Biochemist: Which surface does the binder cover? The target is a PD-(D/E)XK endonuclease-like domain-containing protein from Eurybiavirus, possibly just one domain of it, and the starting design is a 66-residue minibinder.

Target: MGLFYQIKPYLDSINNIHALEAPLCSNVLKLAGRVDCIAEYKGELAIIDFKTSTKEKREEWIHDYFAQETAYAIMFQELTGLMPKKLVTIIACETGTPQVFEIYDKFKYARKLKEYIDTYKGAYGEW

Starting design: SLSFEERVRKFLEKYSKSKNKTIREKAKLIRELLNQLEASDDEDRRKMLKTKIDILIDRVMDILKQ

Here is the predicted structure of the unmutated complex.
């Protein structure tokens, strides 16, 4: 409950919601997932992901979050034709201040995405 | 040095008629994405298409290692 109020100012920057807690898929990459939010963040279409953490995170520790958000951007573009401008990660911190990461170079994390797909799909057969 | 598109074309020349059905199906998808890439001048869309192609090629190479 307190963590919600910590991030509420960043929530006020979210408008024009396209999706909330929505299932998405990519038939090309054989991926499926559930995105937290797709909307405009500060006026730009974004994949928006919410996390809680005990401590503040360094950007270099969370490249896997950005890879997951890149997967959602791909899925959304395949389903709608719209490509999100950026990835947004909003972190409520139990023992620190809230953090927001806005990542415009979405495809920087493509190698991380490939690693995830290989691990996940390799366990389940033909990908 | 070959461009991204030229490297993908060489890949497709080699693997589009593979005896492996999964490889043939992925090669067909790669061809479709390459056609879209060649038709696009939007940089963000081009990066997305290149990313998809790279991932599918890596998967084909993994299948070939099995």
């Amino acid at each position: 409950m307190g963590l919600f109020y910590q991030i509420k100012p960043y929530l006020d920057s979210i408008n024009n919601i396209h999706a909330l807690e929505a299932p998405l898929c990519s038939n090309v990459l054989k991926l499926a997932g559930r995105v937290d939010c797709i909307a405009e963040y500060k006026g730009e279409l974004a994949i928006i992901d919410f996390k809680t953490s005990t401590k503040e995170k360094r950007e270099e520790w969370i490249h896997d979050y950005f890879a997951q958000e890149t997967a959602y951007a791909i899925m959304f573009q395949e389903l709608t034709g719209l490509m999100p401008k950026k990835l947004v990660t909003i972190i409520a911190c139990e023992t620190g201040t809230p953090q927001v990461f806005e990542i415009y170079d979405k495809f920087k994390y493509a190698r991380k995405l490939k690693e995830y797909i290989d691990t996940y799909k390799g366990a389940y057969g033909e990908w | 040095s070959l461009s991204f598109e030229e490297r993908v074309r060489k890949f497709l020349e080699k693997y589009s008629k593979s005896k492996n059905k999964t490889i043939r199906e992925k090669a067909k998808l790669i061809r479709e994405l390459l056609n879209q890439l060649e038709a696009s001048d939007d940089e963000d869309r081009r990066k997305m298409l290149k990313t998809k192609i790279d991932i599918l090629i890596d998967r084909v190479m993994d299948i070939l290692k099995q």

Structural biologist: It covers a largely helical patch, where the target's Leu29, Met83, Phe107, Leu113 and Ile117 offer hydrophobic surface and its Glu78, Lys106 and Lys114 offer charges. The binder's third helix supplies most of the contacts. Every structure and outcome here is a model's prediction, not a laboratory measurement.

Biochemist: The first candidate changes the binder's Arg59 to Glu. Is it predicted to bind more strongly or more weakly than the starting design?

Structural biologist: More strongly. Arg59, in the third helix, rests against the target's Trp127, whereas Glu59 forms a salt bridge with the target's Lys121. The binder's Lys26 loses its hold on Trp127 and ends up near Lys121 too, so the new charge pair seems to outweigh those costs. This becomes the baseline.

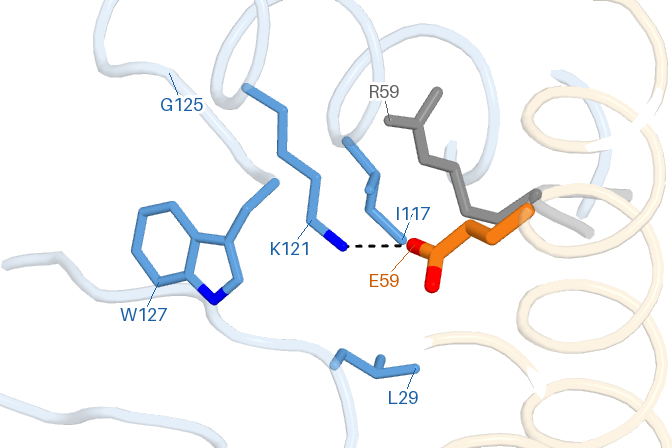
Arg59 to Glu near the target's Ile117, Lys121 and Trp127, with the old side chain gray, the new one orange and target residues blue. Throughout, dashed lines are the polar contacts of just the one model drawn; only those that persist from model to model count as bonds in the text.

Biochemist: Would the binder's Asp58 to Trp be a predicted gain or loss?

Structural biologist: A large loss. Asp58, in the third helix, only grazes the target's Lys114, and with Trp the model cannot place the binder reliably. A bulky ring may be a poor substitute for a small acid beside that lysine.

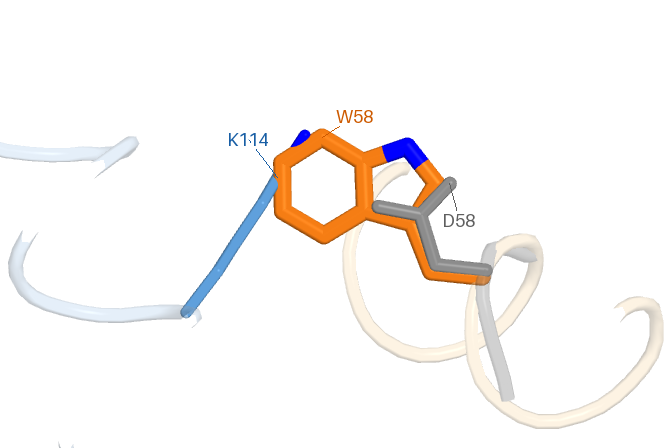
Asp58 to Trp, overlaid on the earlier pose, with the target's Lys114.

Biochemist: Should I prioritize Lys47 to Val when choosing binders to make?

Structural biologist: No, predicted binding falls sharply. The binder's Lys47, early in the third helix, pairs with the target's Asp105 and lies against its Phe107. Val yields no dependable complex. It may be too short to cover the ring, and its beta-branched shape suits helices poorly.

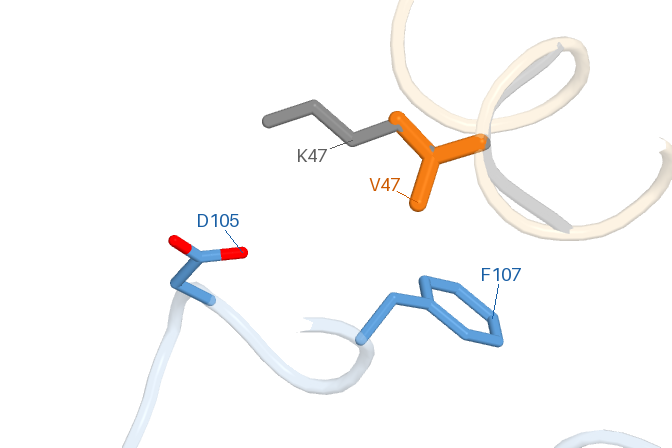
Lys47 to Val, overlaid on the earlier pose, with the target's Asp105 and Phe107.

Biochemist: Does the binder's Asp54 to Tyr weaken predicted binding?

Structural biologist: Yes, greatly. Asp54, midway along the third helix, has no consistent partner on the target, yet Tyr leaves the docking uncertain. The contacts don't explain this.

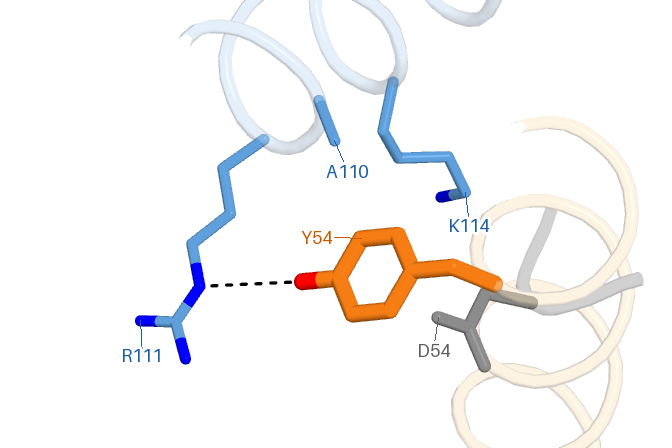
Asp54 to Tyr, with the target's Ala110, Arg111 and Lys114.

Biochemist: Is the binder's Ile55 to Tyr stronger or weaker than the baseline?

Structural biologist: Much weaker, by prediction. Ile55 extends from the third helix into a hydrophobic cluster of the target's Leu29, Leu113 and Ile117. With Tyr, no trustworthy binding mode emerges, perhaps because the ring is too large for that space.

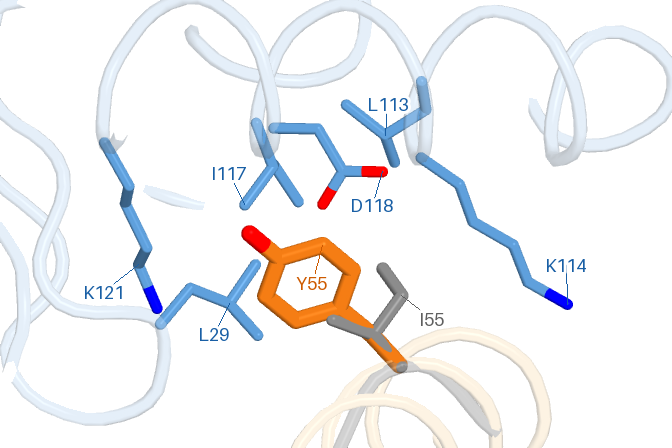
Ile55 to Tyr, overlaid on the earlier pose, with the target's Leu29, Leu113 and Ile117.

Biochemist: And Ile55 to Trp, gain or loss?

Structural biologist: A large predicted loss, again without a reliable placement. Trp offers plenty of hydrophobic surface for the same cluster, so the two aromatic results together suggest that shape and size matter here as well as hydrophobicity.

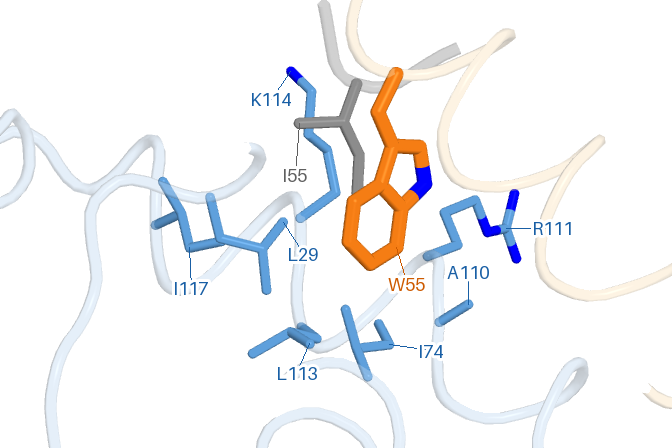
Ile55 to Trp, with the target's Leu29, Ile74, Leu113 and Ile117.

Biochemist: Does the binder's Leu56 to Val deserve priority?

Structural biologist: No, expected binding drops. Leu56, in the third helix, brushes Val28 in a target loop, and the shorter Val makes no lasting contact. Losing that touch may matter, as may Val's lower helix propensity. The baseline still carries only the Glu59 edit.

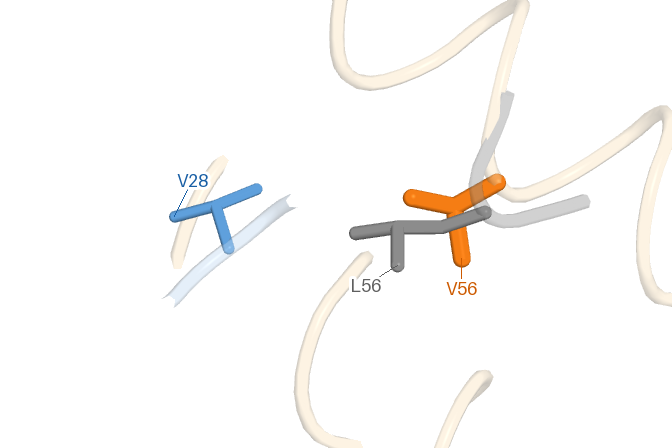
Leu56 to Val, with the target's Val28.

Biochemist: The next candidate combines the binder's Leu29 to Lys with Glu59 to Gln. Does that make it a weaker binder?

Structural biologist: Yes, it is predicted to be weaker. Position 29, in the binder's second helix, skims the target's Val28 as either Leu or Lys. Neutral Gln59 gives up the salt bridge to the target's Lys121, keeping only light contact with that residue and the target's Leu29 and Ile117. The lost bridge is a plausible cause, but the two edits cannot be separated.

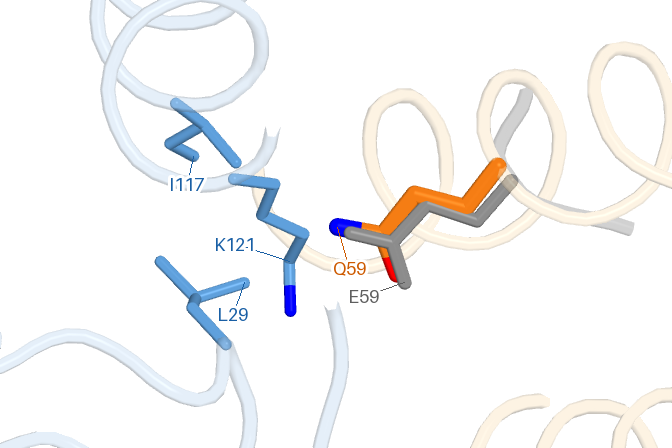
Glu59 to Gln, with the target's Leu29, Ile117 and Lys121.

Biochemist: Is the binder's Lys47 to Gln stronger or weaker than the baseline?

Structural biologist: Stronger, in the model. Gln47 keeps the contact with the target's Phe107 and drops the salt bridge to its Asp105, so that bridge looks dispensable. Taken with Val, this suggests the position wants a longer, helix-friendly side chain against the ring. Gln47 joins Glu59 in the baseline.

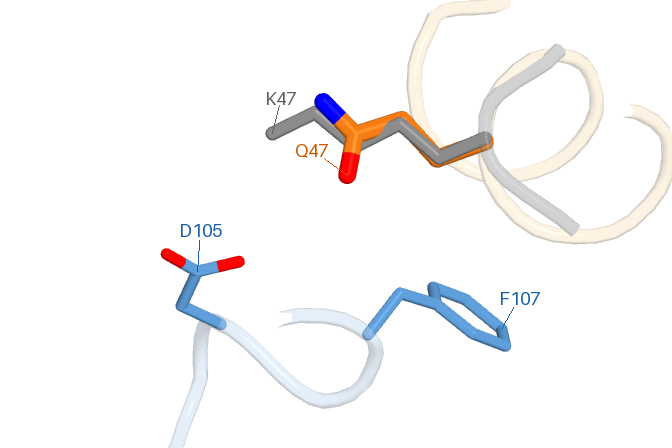
Lys47 to Gln, with the target's Asp105 and Phe107.

Biochemist: Would the binder's Arg45 to Ile be a gain or a loss?

Structural biologist: A large computed loss. Arg45, near the start of the third helix, has only a glancing contact with the target's Gln77, yet with Ile the model finds no convincing arrangement. So light a contact hardly explains it, though branching next to the backbone may be unwelcome.

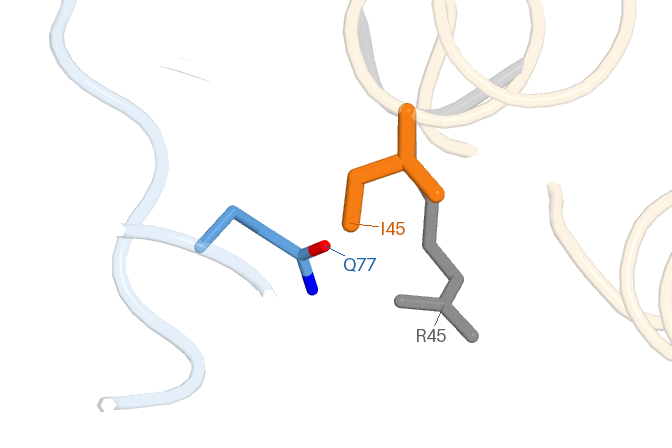
Arg45 to Ile, overlaid on the earlier pose, with the target's Gln77.

Biochemist: Should I prioritize the binder's Leu29 to Thr?

Structural biologist: Yes, predicted binding rises. Thr only skims the target's Val28, as Leu does, but the binder's Leu33, one turn along the second helix, now settles against Val28. The smaller side chain may let it approach. Meanwhile, the binder's Lys52 loses its packing against the target's Glu78, and its Glu59 comes near the like-charged target Asp118. Thr29 is carried forward.

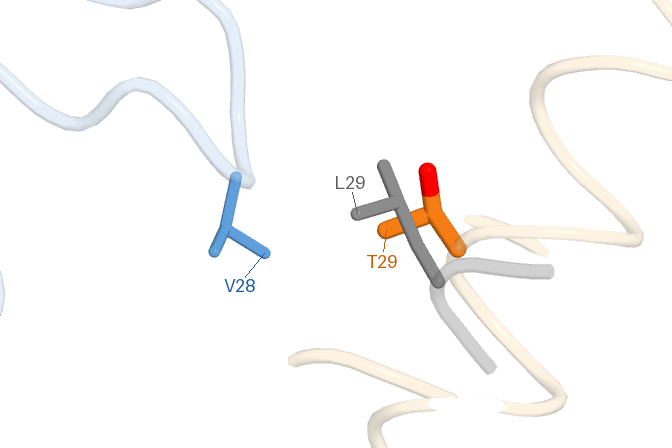
The binder's Leu29 to Thr, with the target's Val28.

Biochemist: Does combining the binder's Arg45 to Met and Asp54 to Glu weaken it?

Structural biologist: No, predicted binding strengthens. Met45, flexible and unbranched, lies properly against the target's Gln77, which Arg only grazes. Glu54, like Asp, has no regular target partner. Three more contacts appear along the third helix: the binder's Asp44, Met48 and Lys52 meet the target's Met83, Ile74 and Glu78, respectively. Met could improve the fit and Glu could steady the helix, but neither can be credited alone. Both enter the baseline.

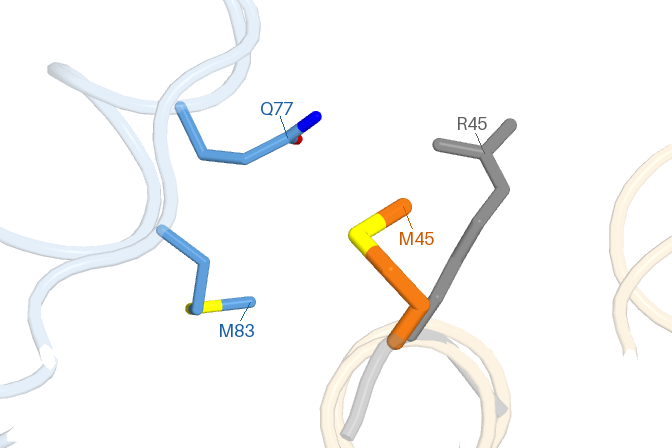
Arg45 to Met, with the target's Gln77 and Met83.

Biochemist: Is the binder's Asp62 to Glu stronger or weaker?

Structural biologist: Far weaker in the prediction. Near the end of the third helix, either acid forms a salt bridge with the target's Lys114 and sits close to its Asp118. Elsewhere, the binder's Lys52 gains contact with the target's Val28, while its Asp44 loses the target's Met83 and its Met48 loses the target's Gln77. The longer acid may shift the helix, though these changes hardly account for so large a drop.

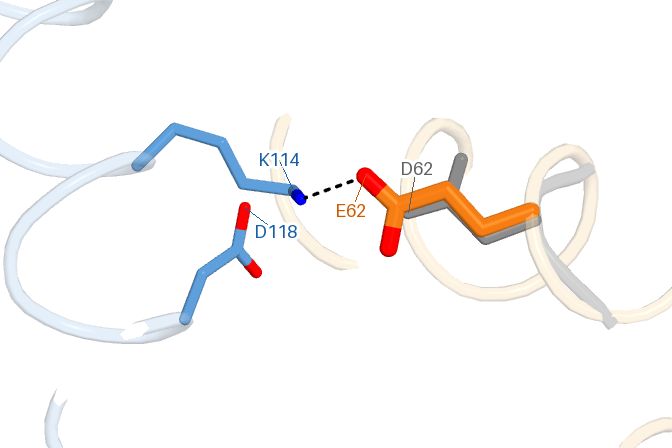
Asp62 to Glu, with the target's Lys114 and Asp118.

Biochemist: What about the binder's Asp58 to Glu, gain or loss?

Structural biologist: A large predicted loss. In this baseline Asp58 nestles against the target's Lys114, and with Glu the binder's position becomes uncertain although the charge is unchanged. Since Trp also fares badly, the site may only have room for a short side chain.

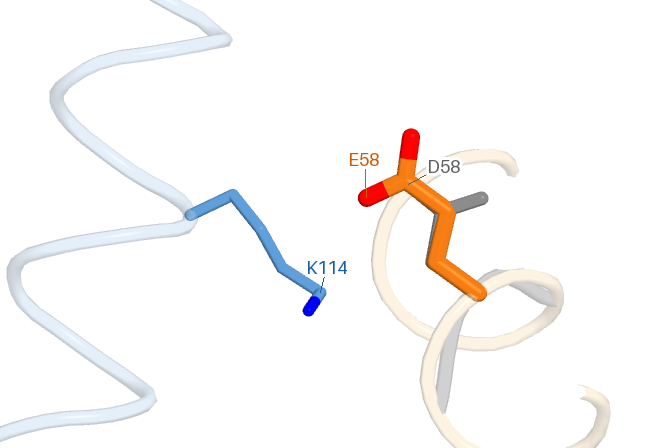
Asp58 to Glu, overlaid on the earlier pose, with the target's Lys114.

Biochemist: Is the binder's Lys52 to Arg one to prioritize?

Structural biologist: No, modelled binding falls steeply. Lys52, in the third helix, lies against the target's Leu29 and Glu78 and forms a salt bridge with the latter. Arg keeps the charge but gives no credible complex, perhaps because its broad guanidinium group cannot fit where the slimmer lysine does.

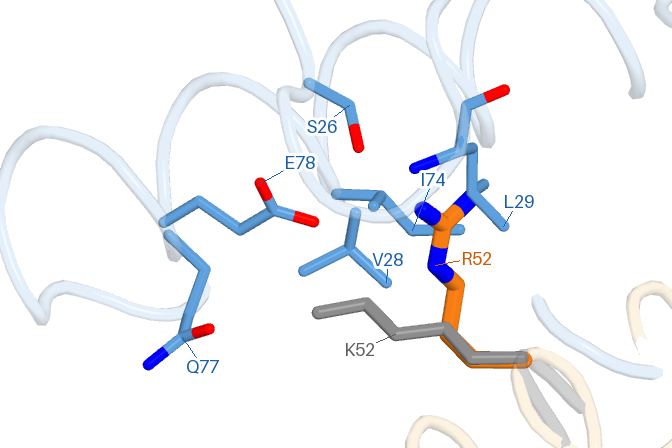
Lys52 to Arg, overlaid on the earlier pose, with the target's Val28, Leu29 and Glu78.

Biochemist: Does the binder's Met48 to Arg weaken binding?

Structural biologist: Yes, the prediction is much weaker. Met48 reaches from the third helix in among the target's Ile74, Gln77, Met83 and Phe107. With Arg the model settles on no reliable docking, plausibly because a larger, charged group suits this mostly hydrophobic pocket poorly.

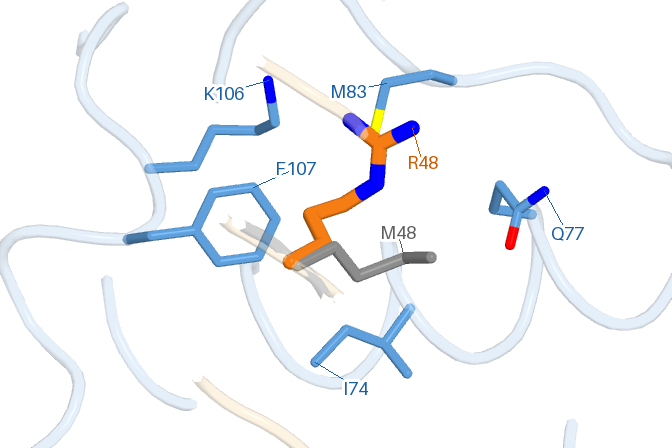
Met48 to Arg, overlaid on the earlier pose, with the target's Ile74, Gln77, Met83 and Phe107.

Biochemist: And is Met48 to Tyr stronger or weaker than the baseline?

Structural biologist: Predicted to be much weaker, with the placement again unresolved. Tyr is uncharged, so charge cannot explain both results. The pocket seems to want a slender, flexible, nonpolar side chain.

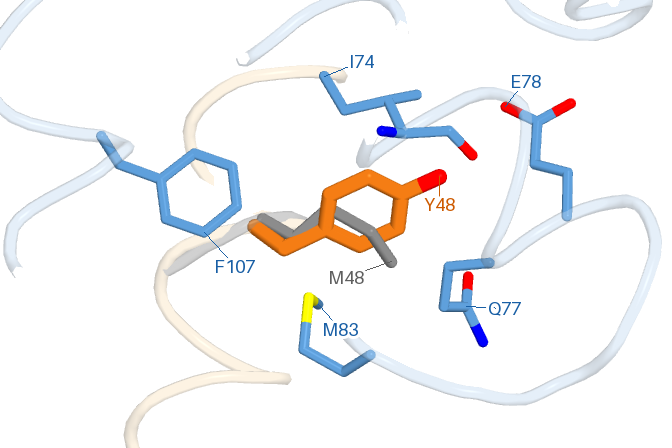
Met48 to Tyr, overlaid on the earlier pose, with the target's Ile74, Gln77, Met83 and Phe107.

Biochemist: Which design comes out best overall?

Structural biologist: The one carrying Leu29 to Thr, Arg45 to Met, Lys47 to Gln, Asp54 to Glu and Arg59 to Glu. Its predicted binding is far better than the starting design's, and the model is confident about its interface.

Final design: SLSFEERVRKFLEKYSKSKNKTIREKAKTIRELLNQLEASDDEDMRQMLKTKIEILIDEVMDILKQ

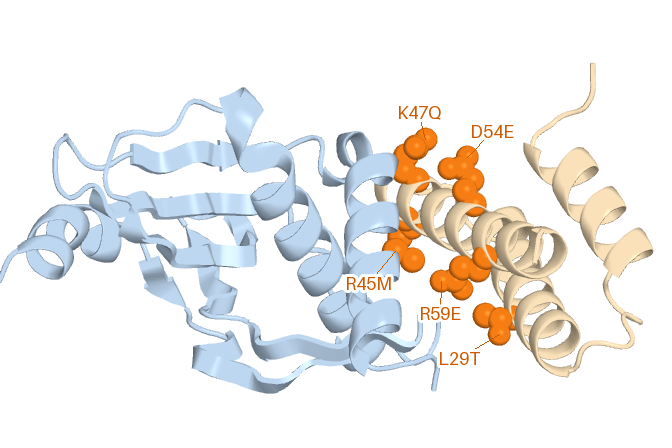
The whole final complex, with the target pale blue, the binder pale orange and side chains that differ from the start as orange spheres.

Biochemist: So what does this target want from a binder?

Structural biologist: The predictions favor a helix with two well-fitted nonpolar anchors: Met48 among the target's Ile74, Gln77, Met83 and Phe107, and Ile55 against the target's Leu29, Leu113 and Ile117. Around them, the binder's Gln47 and Thr51 cover the target's Phe107, and its Met45 covers the target's Gln77. On the binder's second helix, a small Thr29 is favored, with Leu33 meeting the target's Val28.

They also favor matched charges: the binder's Asp44, Glu59 and Asp62 pair with the target's Lys106, Lys121 and Lys114, respectively, and the binder's Lys52 and Lys26 with the target's Glu78 and Glu126. A short Asp58 fits beside the target's Lys114.

On the binder, the predictions argue against aromatic rings at 48, 54, 55 and 58, Arg at 48, and the beta-branched replacements tried at 45, 47 and 56 in the third helix. Keeping the charge is not enough either: Arg at 52 and Glu at 58 or 62 all cost heavily, so these positions appear to need the right length and shape as well.